The binder covered a mostly β-strand face of a type 1 fimbrial protein from Enterobacterales, together with the adjoining loops. All structures and effects on binding described here were computed, and none was tested experimentally.

Target sequence: MNVFLKITSIAALVIGGTNIAHAAINSDVEISGNIVTHTCDVSVPQPSYDLGNFAPVAFGTSGKENAVGAKHFILSVKNCAGNLEKSGDMLSVQVYETGTTNGADPSNFYGADNGTNAGITLTMSGGVPTGGTSVSPASPTYEIYKAVKDTDPITGKVWPIVVTAAMKAVAVPTPGAVKANLRFTMAE

Starting 68-residue minibinder: MEEILQQMIELFREDVKGKPKEKQLEAFRLFYKVFREFLENEGVSEESIERLLQRFREAVEEIIAENN

Backbone model:
């Protein structure tokens, strides 16, 4: 059996054939967008926050007693345009992770735990709920303003929202990095 | 708390540029309420809250005077 000639010919055809045979004569592009009743910009003062370094004992005896390393910053909701349609409608922000997550408590904590048993907690204030409100992967929406009338204009309004980020653990933590990459966006 | 005070002042300054005085005062009332609520949630003493809010008010008064 003359395998050498067949292998050479097949290899050349396979390389050329797969490229040529699957090349599209036409290219299709999907272009899409949304028309919405209102828009706002969401911004933060810095692209990163370092919560610091903490020994496991700082988290408490079981590791669950204390959040550590709290940092505060203002999320600004601004450059709003449009209106809320009905009395009682909510203007809200949402907080999602943009990276890979394999966290210690993926419903309640943001970020990858990197074997630490810890993650990032968020608390927000200044919106509709009174007091500090936990924001988490399972409950990522924070209500900023509740419409007080039909066709409630929000053009030109600004909301300063205070965000508090900290580290917390689900068990006695072990050394390692705790990191979350977050996107703050307007909710629908 | 000093960092949040400075962030409140800076955001207020940016927000009220080019707005009529009435809108600047509306912005101040909202920012003041949000700042006070945050300080209360953090357990800051009433004495310290009043000092921080006074510093915020004074900075805002200067900004409003500069814009009008």
């Amino acid at each position: 059996m003359n395998v050498f000639l067949k292998i050479t010919s097949i290899a050349a055809l396979v390389i050329g054939g797969t490229n040529i045979a699957h090349a599209a004569i036409n290219s299709d592009v999907e272009i899409s967008g949304n028309i919405v009743t209102h828009t706002c910009d969401v911004s933060v003062p810095q692209p990163s926050y370092d919560l610091g370094n903490f020994a496991p004992v700082a988290f408490g005896t079981s590791g669950k007693e204390n959040a550590v390393g709290a940092k505060h910053f203002i999320l600004s909701v601004k450059n709003c345009a449009g209106n809320l349609e009905k009395s009682g409608d909510m203007l809200s922000v949402q907080v999602y992770e943009t990276g890979t997550t394999n966290g210690a408590d993926p419903s309640n904590f943001y970020g990858a735990d990197n074997g630490t048993n810890a993650g990032i907690t968020l608390t927000m204030s200044g919106g509709v709920p009174t007091g500090g409100t936990s924001v988490s992967p399972a409950s990522p929406t924070y209500e900023i303003y509740k419409a007080v009338k039909d066709t409630d204009p929000i053009t030109g309004k600004v909301w300063p929202i205070v965000v508090t980020a900290a580290m917390k653990a689900v068990a006695v933590p072990t050394p390692g990095a705790v990191k979350a990459n977050l996107r703050f966006t307007m909710a629908e | 708390m000093e960092e949040i005070l400075q962030q409140m002042i800076e955001l207020f300054r940016e927000d009220v540029k080019g707005k009529p005085k009435e809108k600047q005062l509306e912005a101040f009332r909202l920012f003041y309420k949000v700042f006070r609520e945050f300080l209360e949630n953090e357990g800051v003493s009433e004495e310290s809250i009043e000092r921080l809010l006074q510093r915020f008010r004074e900075a805002v008064e200067e900004i409003i005077a500069e814009n009008n």

Initially, binder helix 1 ran along the target strand carrying H72, F73, I74, S76 and K78, and reached across to V158 and P160. Helix 2 lay against target H72, G126, G131, P160 and V162. Changes always refer to the binder, and the starting design served as the first running best.

## Candidate 1

M1P+E42D vs. the running best (predicted binding): a large advantage to the running best. Binder M1 had only grazed target H72, and proline made no steady contact. The shorter D42 still met H72. Elsewhere, binder I4 left target H72 and F73, and L11 left P160. These losses may have outweighed new contacts by binder D15 and F38.

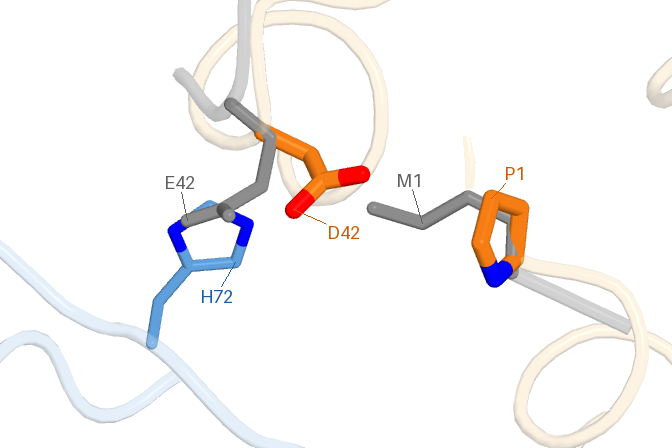
E42D and M1P near target H72, with the old binder laid onto the new pose (old side chains gray, new ones orange, target residues blue). The close-ups each come from a single predicted structure, whose polar contacts are dashed; some don't hold up in repeat predictions, and the text doesn't count them.

## Candidate 2

The predicted effect of Q7P+F31Q on binding was strongly detrimental. Binder Q7 had rested against target I74 and hydrogen-bonded to its backbone, while F31 had covered target P160. The variant could not be placed reliably. Proline cannot donate that bond and disrupts helices, and glutamine is a polar substitute for an aromatic ring, so either change could have been responsible.

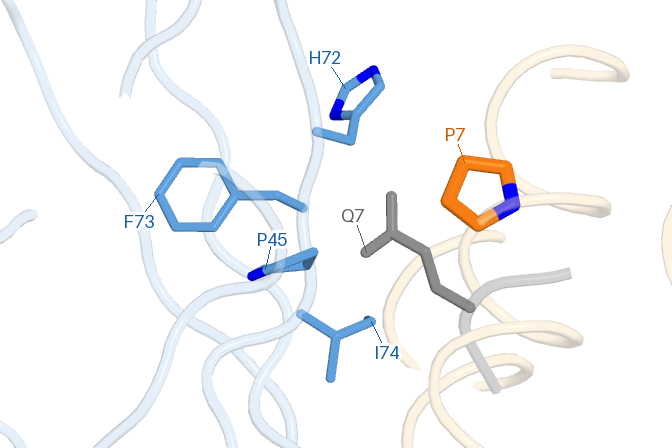
Q7P with target P45, H72, F73 and I74.

## Candidate 3

D15G+V34P lowered the predicted affinity sharply. Glycine kept only a trace of the contact between binder D15 and target V158. At position 34, proline reached target G126 but, unlike valine, missed P160, as binder L30 now did too. Both new residues are poor helix formers, which may have compounded the lost packing.

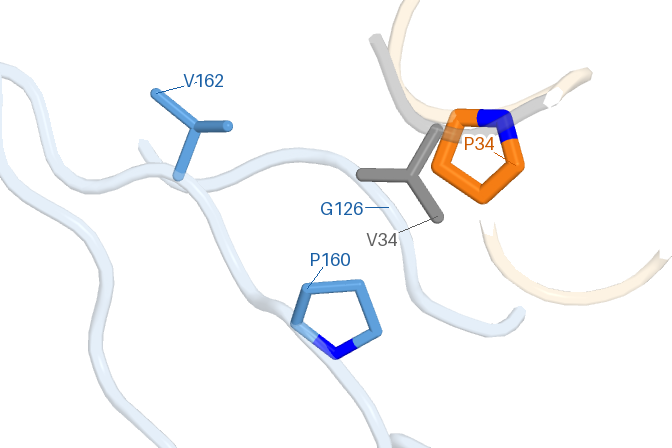
V34P with target G126, P160 and V162.

## Candidate 4

According to the prediction, K19N+E42M made the binder worse at holding the target. Binder loop residue K19 had hydrogen-bonded to the backbone of target G156, which the shorter asparagine merely brushed. M42 met target H72 as glutamate had. Binder L11 gained target I74, but M8 lost P160, so both polar and nonpolar losses may have contributed.

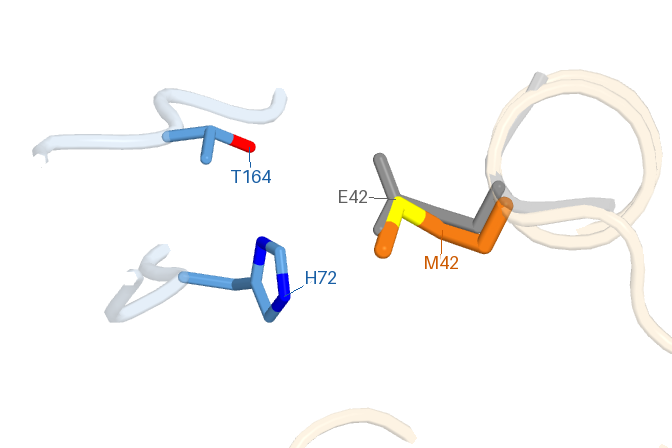
E42M with target H72 and T164.

## Candidate 5

The I4H+K23E variant was predicted to bind better and became the running best. Binder H4 only skimmed target H72, whereas isoleucine had lain against H72 and F73. Position 23 had no steady contact before or after. Binder F38 gained target F73 and I74, and D15 gained a hydrogen bond to the V158 backbone, while L11 and L30 lost packing against P160 and K19 lost its bond. The same gains had appeared in candidate 1, so the contacts alone did not explain the improvement.

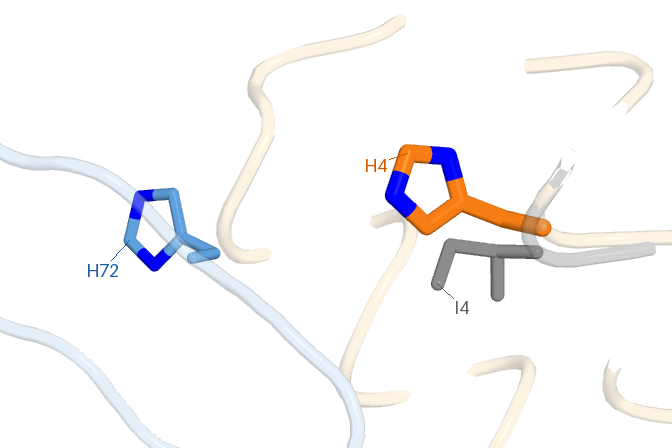
I4H near target H72, with the old binder laid onto the new pose.

## Candidate 6

E3F+E37L vs. the running best (predicted binding): advantage to the variant, which became the running best and retained I4H+K23E. Binder E3 had lacked a steady partner, but phenylalanine settled against target P45, a favorable pairing of aromatic and proline rings. L37 exchanged glutamate's hydrogen bond to target S125 for light contact with G126, T130 and V162, and binder K33 gained T130. Added nonpolar contact plausibly helped, although neither change was isolated.

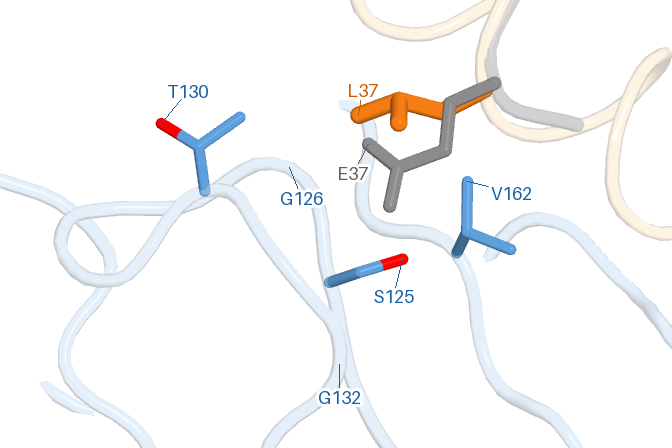
E37L with target S125, G126, T130, G132 and V162.

## Candidate 7

The effect of L30N+F38Q on modeled binding was severely detrimental. Binder position 30 touched the target only lightly with either residue. F38, however, had spanned target H72, F73, I74 and V162, and glutamine retained only I74. Binder Q7 also lost its hydrogen bond. Removing the ring from this largely nonpolar patch was the likelier cause.

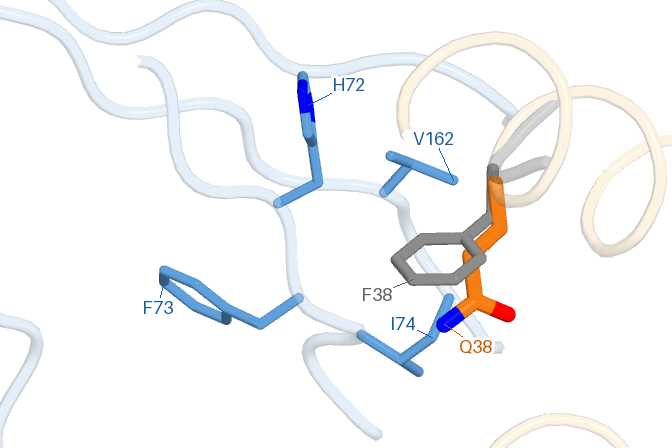
F38Q with target H72, F73, I74 and V162.

## Candidate 8

With L11Q+V34A, the predicted affinity fell steeply. Binder L11 had sat against target S76 and V158, whereas glutamine only grazed I74 and S76. A34 kept target P160 but lost G126. The binder shifted, separating F3 from target P45 and Q7 from I74. New polar links from binder D15 to target S76 and K78 apparently could not replace the lost packing.

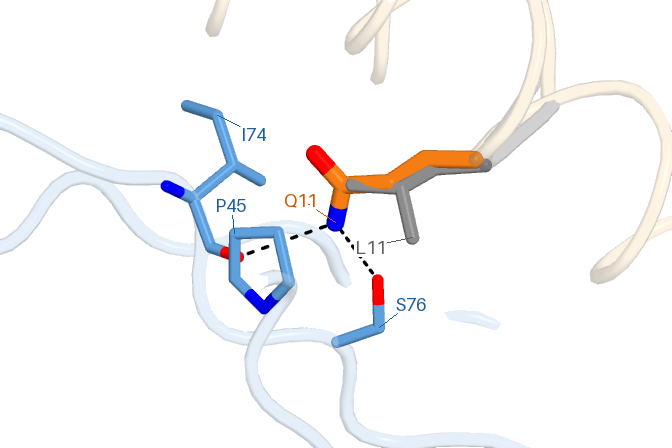
L11Q near target P45, I74 and S76, with the old binder laid onto the new pose.

## Candidate 9

F38Q+N41L was predicted to make the binder far worse at holding the target. Binder Q38 again kept only target I74. L41 preserved asparagine's contact and backbone hydrogen bond with target H72 and added V162. Despite further gains by binder L11, L30 and L37, F3 lost target P45 and Q7 lost I74. This second setback with F38Q suggested that nearby leucines could not stand in for the ring.

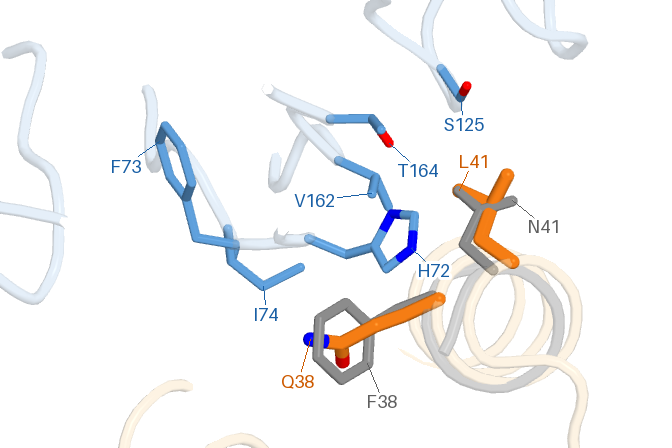
N41L and F38Q with target H72, F73, I74, S125, V162 and T164.

## Candidate 10

Predicted binding of the E14A+D15A variant was judged about equivalent, and the running best was kept. Binder position 14 lost its salt bridge to target K78. A15 still touched target V158 but no longer hydrogen-bonded to its backbone, while binder K19 gained a bond to the backbone of target T155. Both acidic side chains thus seemed dispensable, perhaps because water competes for such polar interactions.

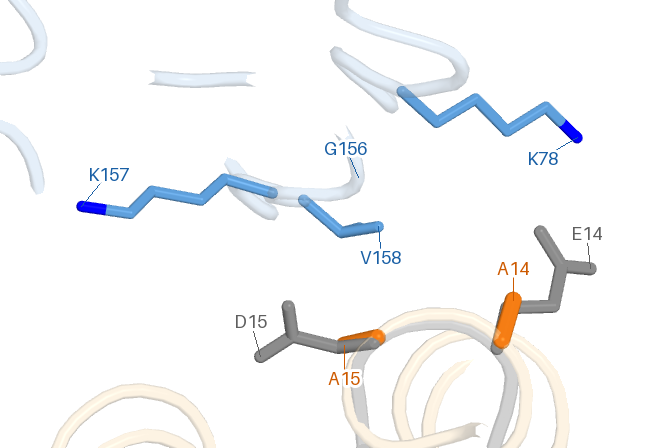
D15A and E14A with target K78, G156, K157 and V158.

## Candidate 11

H4F+K33A vs. the running best (predicted binding): a wide advantage to the running best. In that design, binder H4 rested against target I74, which phenylalanine scarcely reached. Alanine lost the contact that the long K33 side chain had made with target T130. Greater hydrophobicity at position 4 did not improve packing, but the size of the drop was not readily explained.

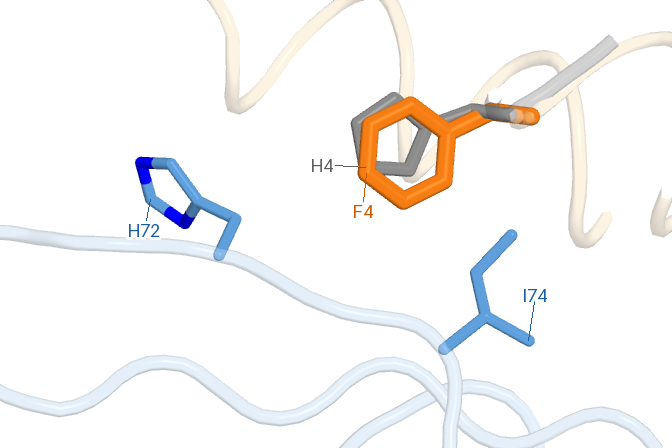
H4F with target H72 and I74.

## Candidate 12

The computed effect of L11Q+D15A on binding was highly detrimental. Binder L11 had contacted target S76 and V158, and D15 had bonded to the V158 backbone. No dependable pose emerged for the variant. Because D15A had been tolerated in candidate 10, and L11Q had also featured in candidate 8, the loss of leucine was the more probable cause.

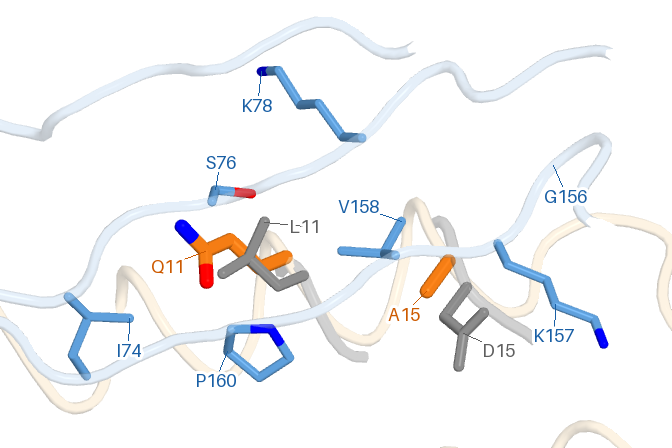
L11Q and D15A with target I74, S76, K78, G156, K157, V158 and P160.

## Candidate 13

Q7D+D15Y greatly reduced the expected affinity. Binder Q7 and D15 had hydrogen-bonded to the backbone at target I74 and V158, respectively, and the variant's placement was too uncertain to assign contacts. Aspartate is shorter than glutamine and lacks its amide donor, while tyrosine may have been too bulky for a site that had accepted alanine.

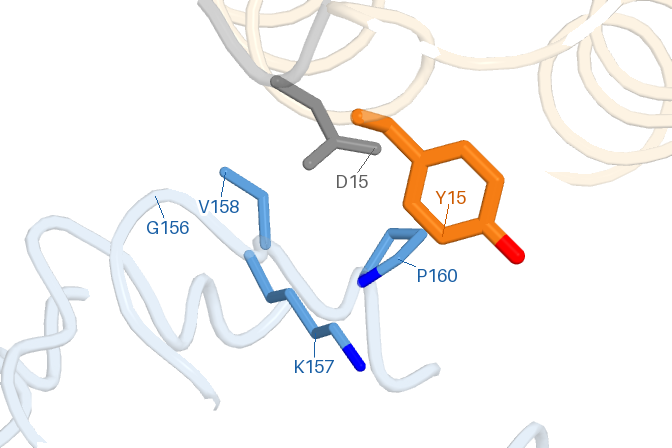
D15Y with target G156, K157, V158 and P160.

## Candidate 14

According to the prediction, K19S+F31V left the binder much less able to hold the target. Binder K19 had bonded to the target G156 backbone, and F31 had covered V158 and P160. As with the earlier replacement of F31, no reliable pose resulted. Valine may have been too small to cover this nonpolar patch, although the shortened residue 19 could also have contributed.

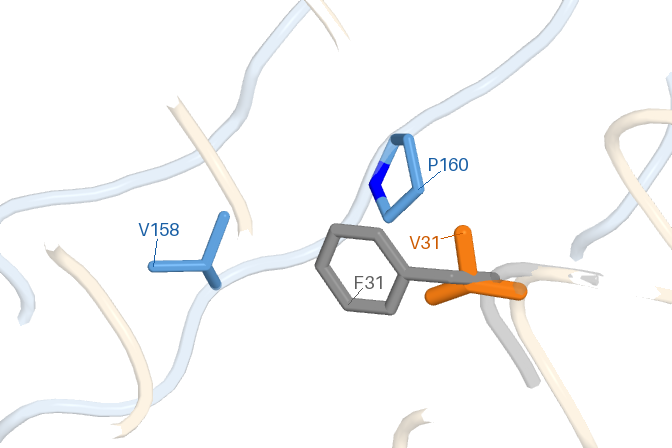
F31V near target V158 and P160, with the variant laid onto the earlier design's pose.

## Candidate 15

The F3E+E42P variant was judged worse in predicted binding. Restoring glutamate at binder position 3 removed the contact with target P45. Proline at 42 lost target H72, and neighboring binder N41 lost its backbone hydrogen bond to that residue, possibly through helix distortion. The result was consistent with a useful role for F3 but did not isolate it.

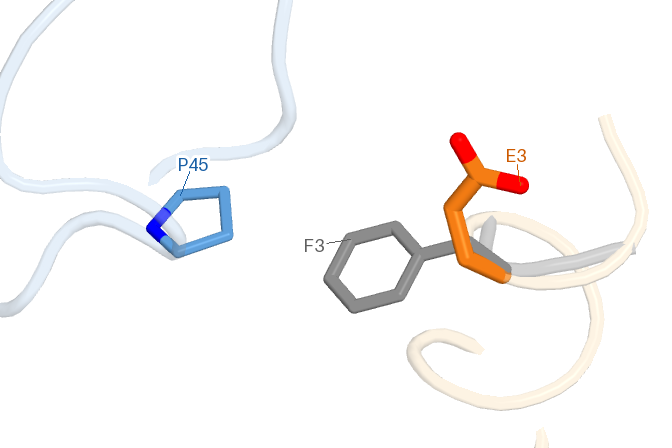
F3E with target P45.

## Candidate 16

E14D+L37D vs. the running best (predicted binding): advantage to the running best. Binder D14 preserved the salt bridge to target K78. D37 lost leucine's light contacts, and nearby binder K33 and V34 lost target T130 and G126, respectively, although L11 gained P160. Since position 14 had tolerated alanine, the short, charged residue at 37 was the likelier liability.

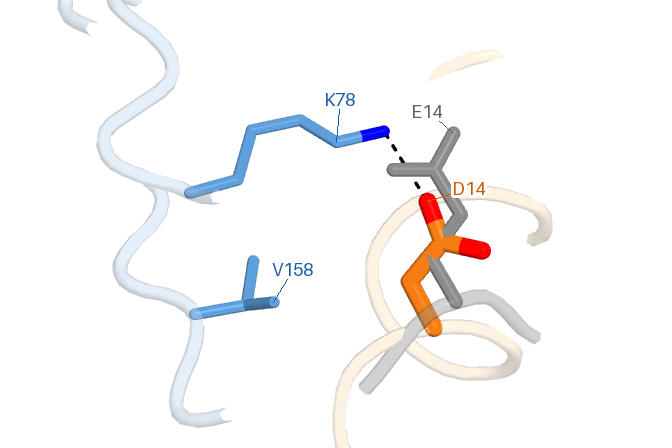
E14D with target K78 and V158.

## Candidate 17

The predicted effect of Q7M+K19I on binding was strongly detrimental. Binder M7 still lay against target I74 but could not reproduce glutamine's hydrogen bond, and I19 lost the bond to target G156. Binder E14 also lost its salt bridge, and V34 left target G126. Nonpolar side chains seemed poor substitutes where the target offered backbone partners.

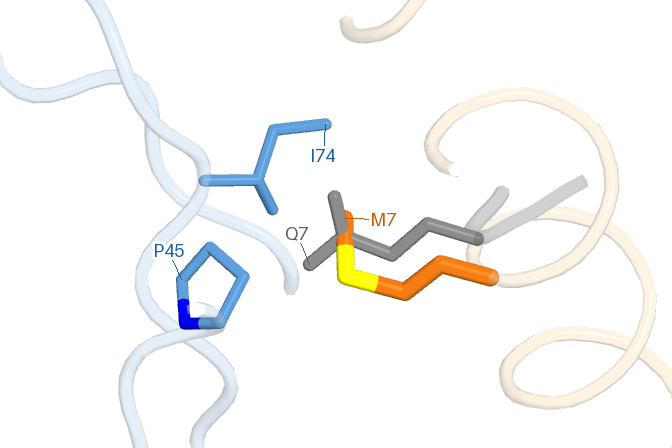
Q7M with target P45 and I74.

## Final design and interface preferences

The best design overall was candidate 6, which carried E3F+I4H+K23E+E37L. It was predicted to bind far better than the start, with a confidently modeled interface.

Final sequence: MEFHLQQMIELFREDVKGKPKEEQLEAFRLFYKVFRLFLENEGVSEESIERLLQRFREAVEEIIAENN

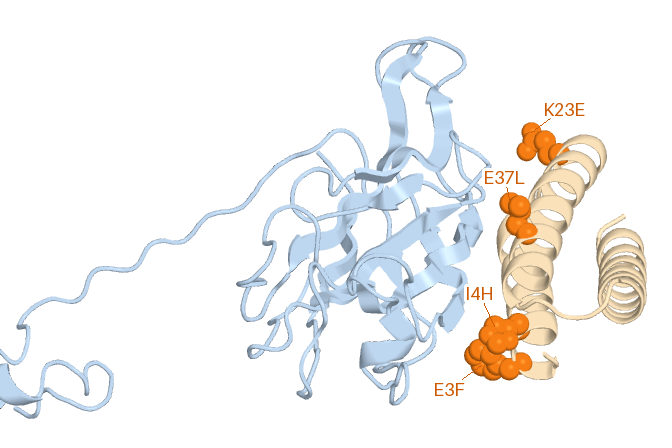
The final complex, with the target pale blue, the binder pale orange and side chains differing from the start as orange spheres.

Because changes came in pairs, preferences at single positions remained inferences. The predictions favored a nonpolar center: binder F38 across target H72, F73, I74 and V162, F31 over V158 and P160, and aliphatic M8, L11 and V34 against the surface formed by I74, S76, G126, V158 and P160. Glutamine at binder position 7 supplied both packing and a backbone hydrogen bond at target I74.

Around this center, the predictions favored an aromatic ring at binder position 3 for target P45, histidine at 4, leucine at 37, and long lysines at 19 and 33 for target G156 and T130. Binder N41 and E42 flanked target H72, while the acids at 14 and 15 appeared optional. The changes to avoid were prolines in the helices, smaller or polar replacements at 11, 31, 34 and 38, and loss of the side-chain amide at 7.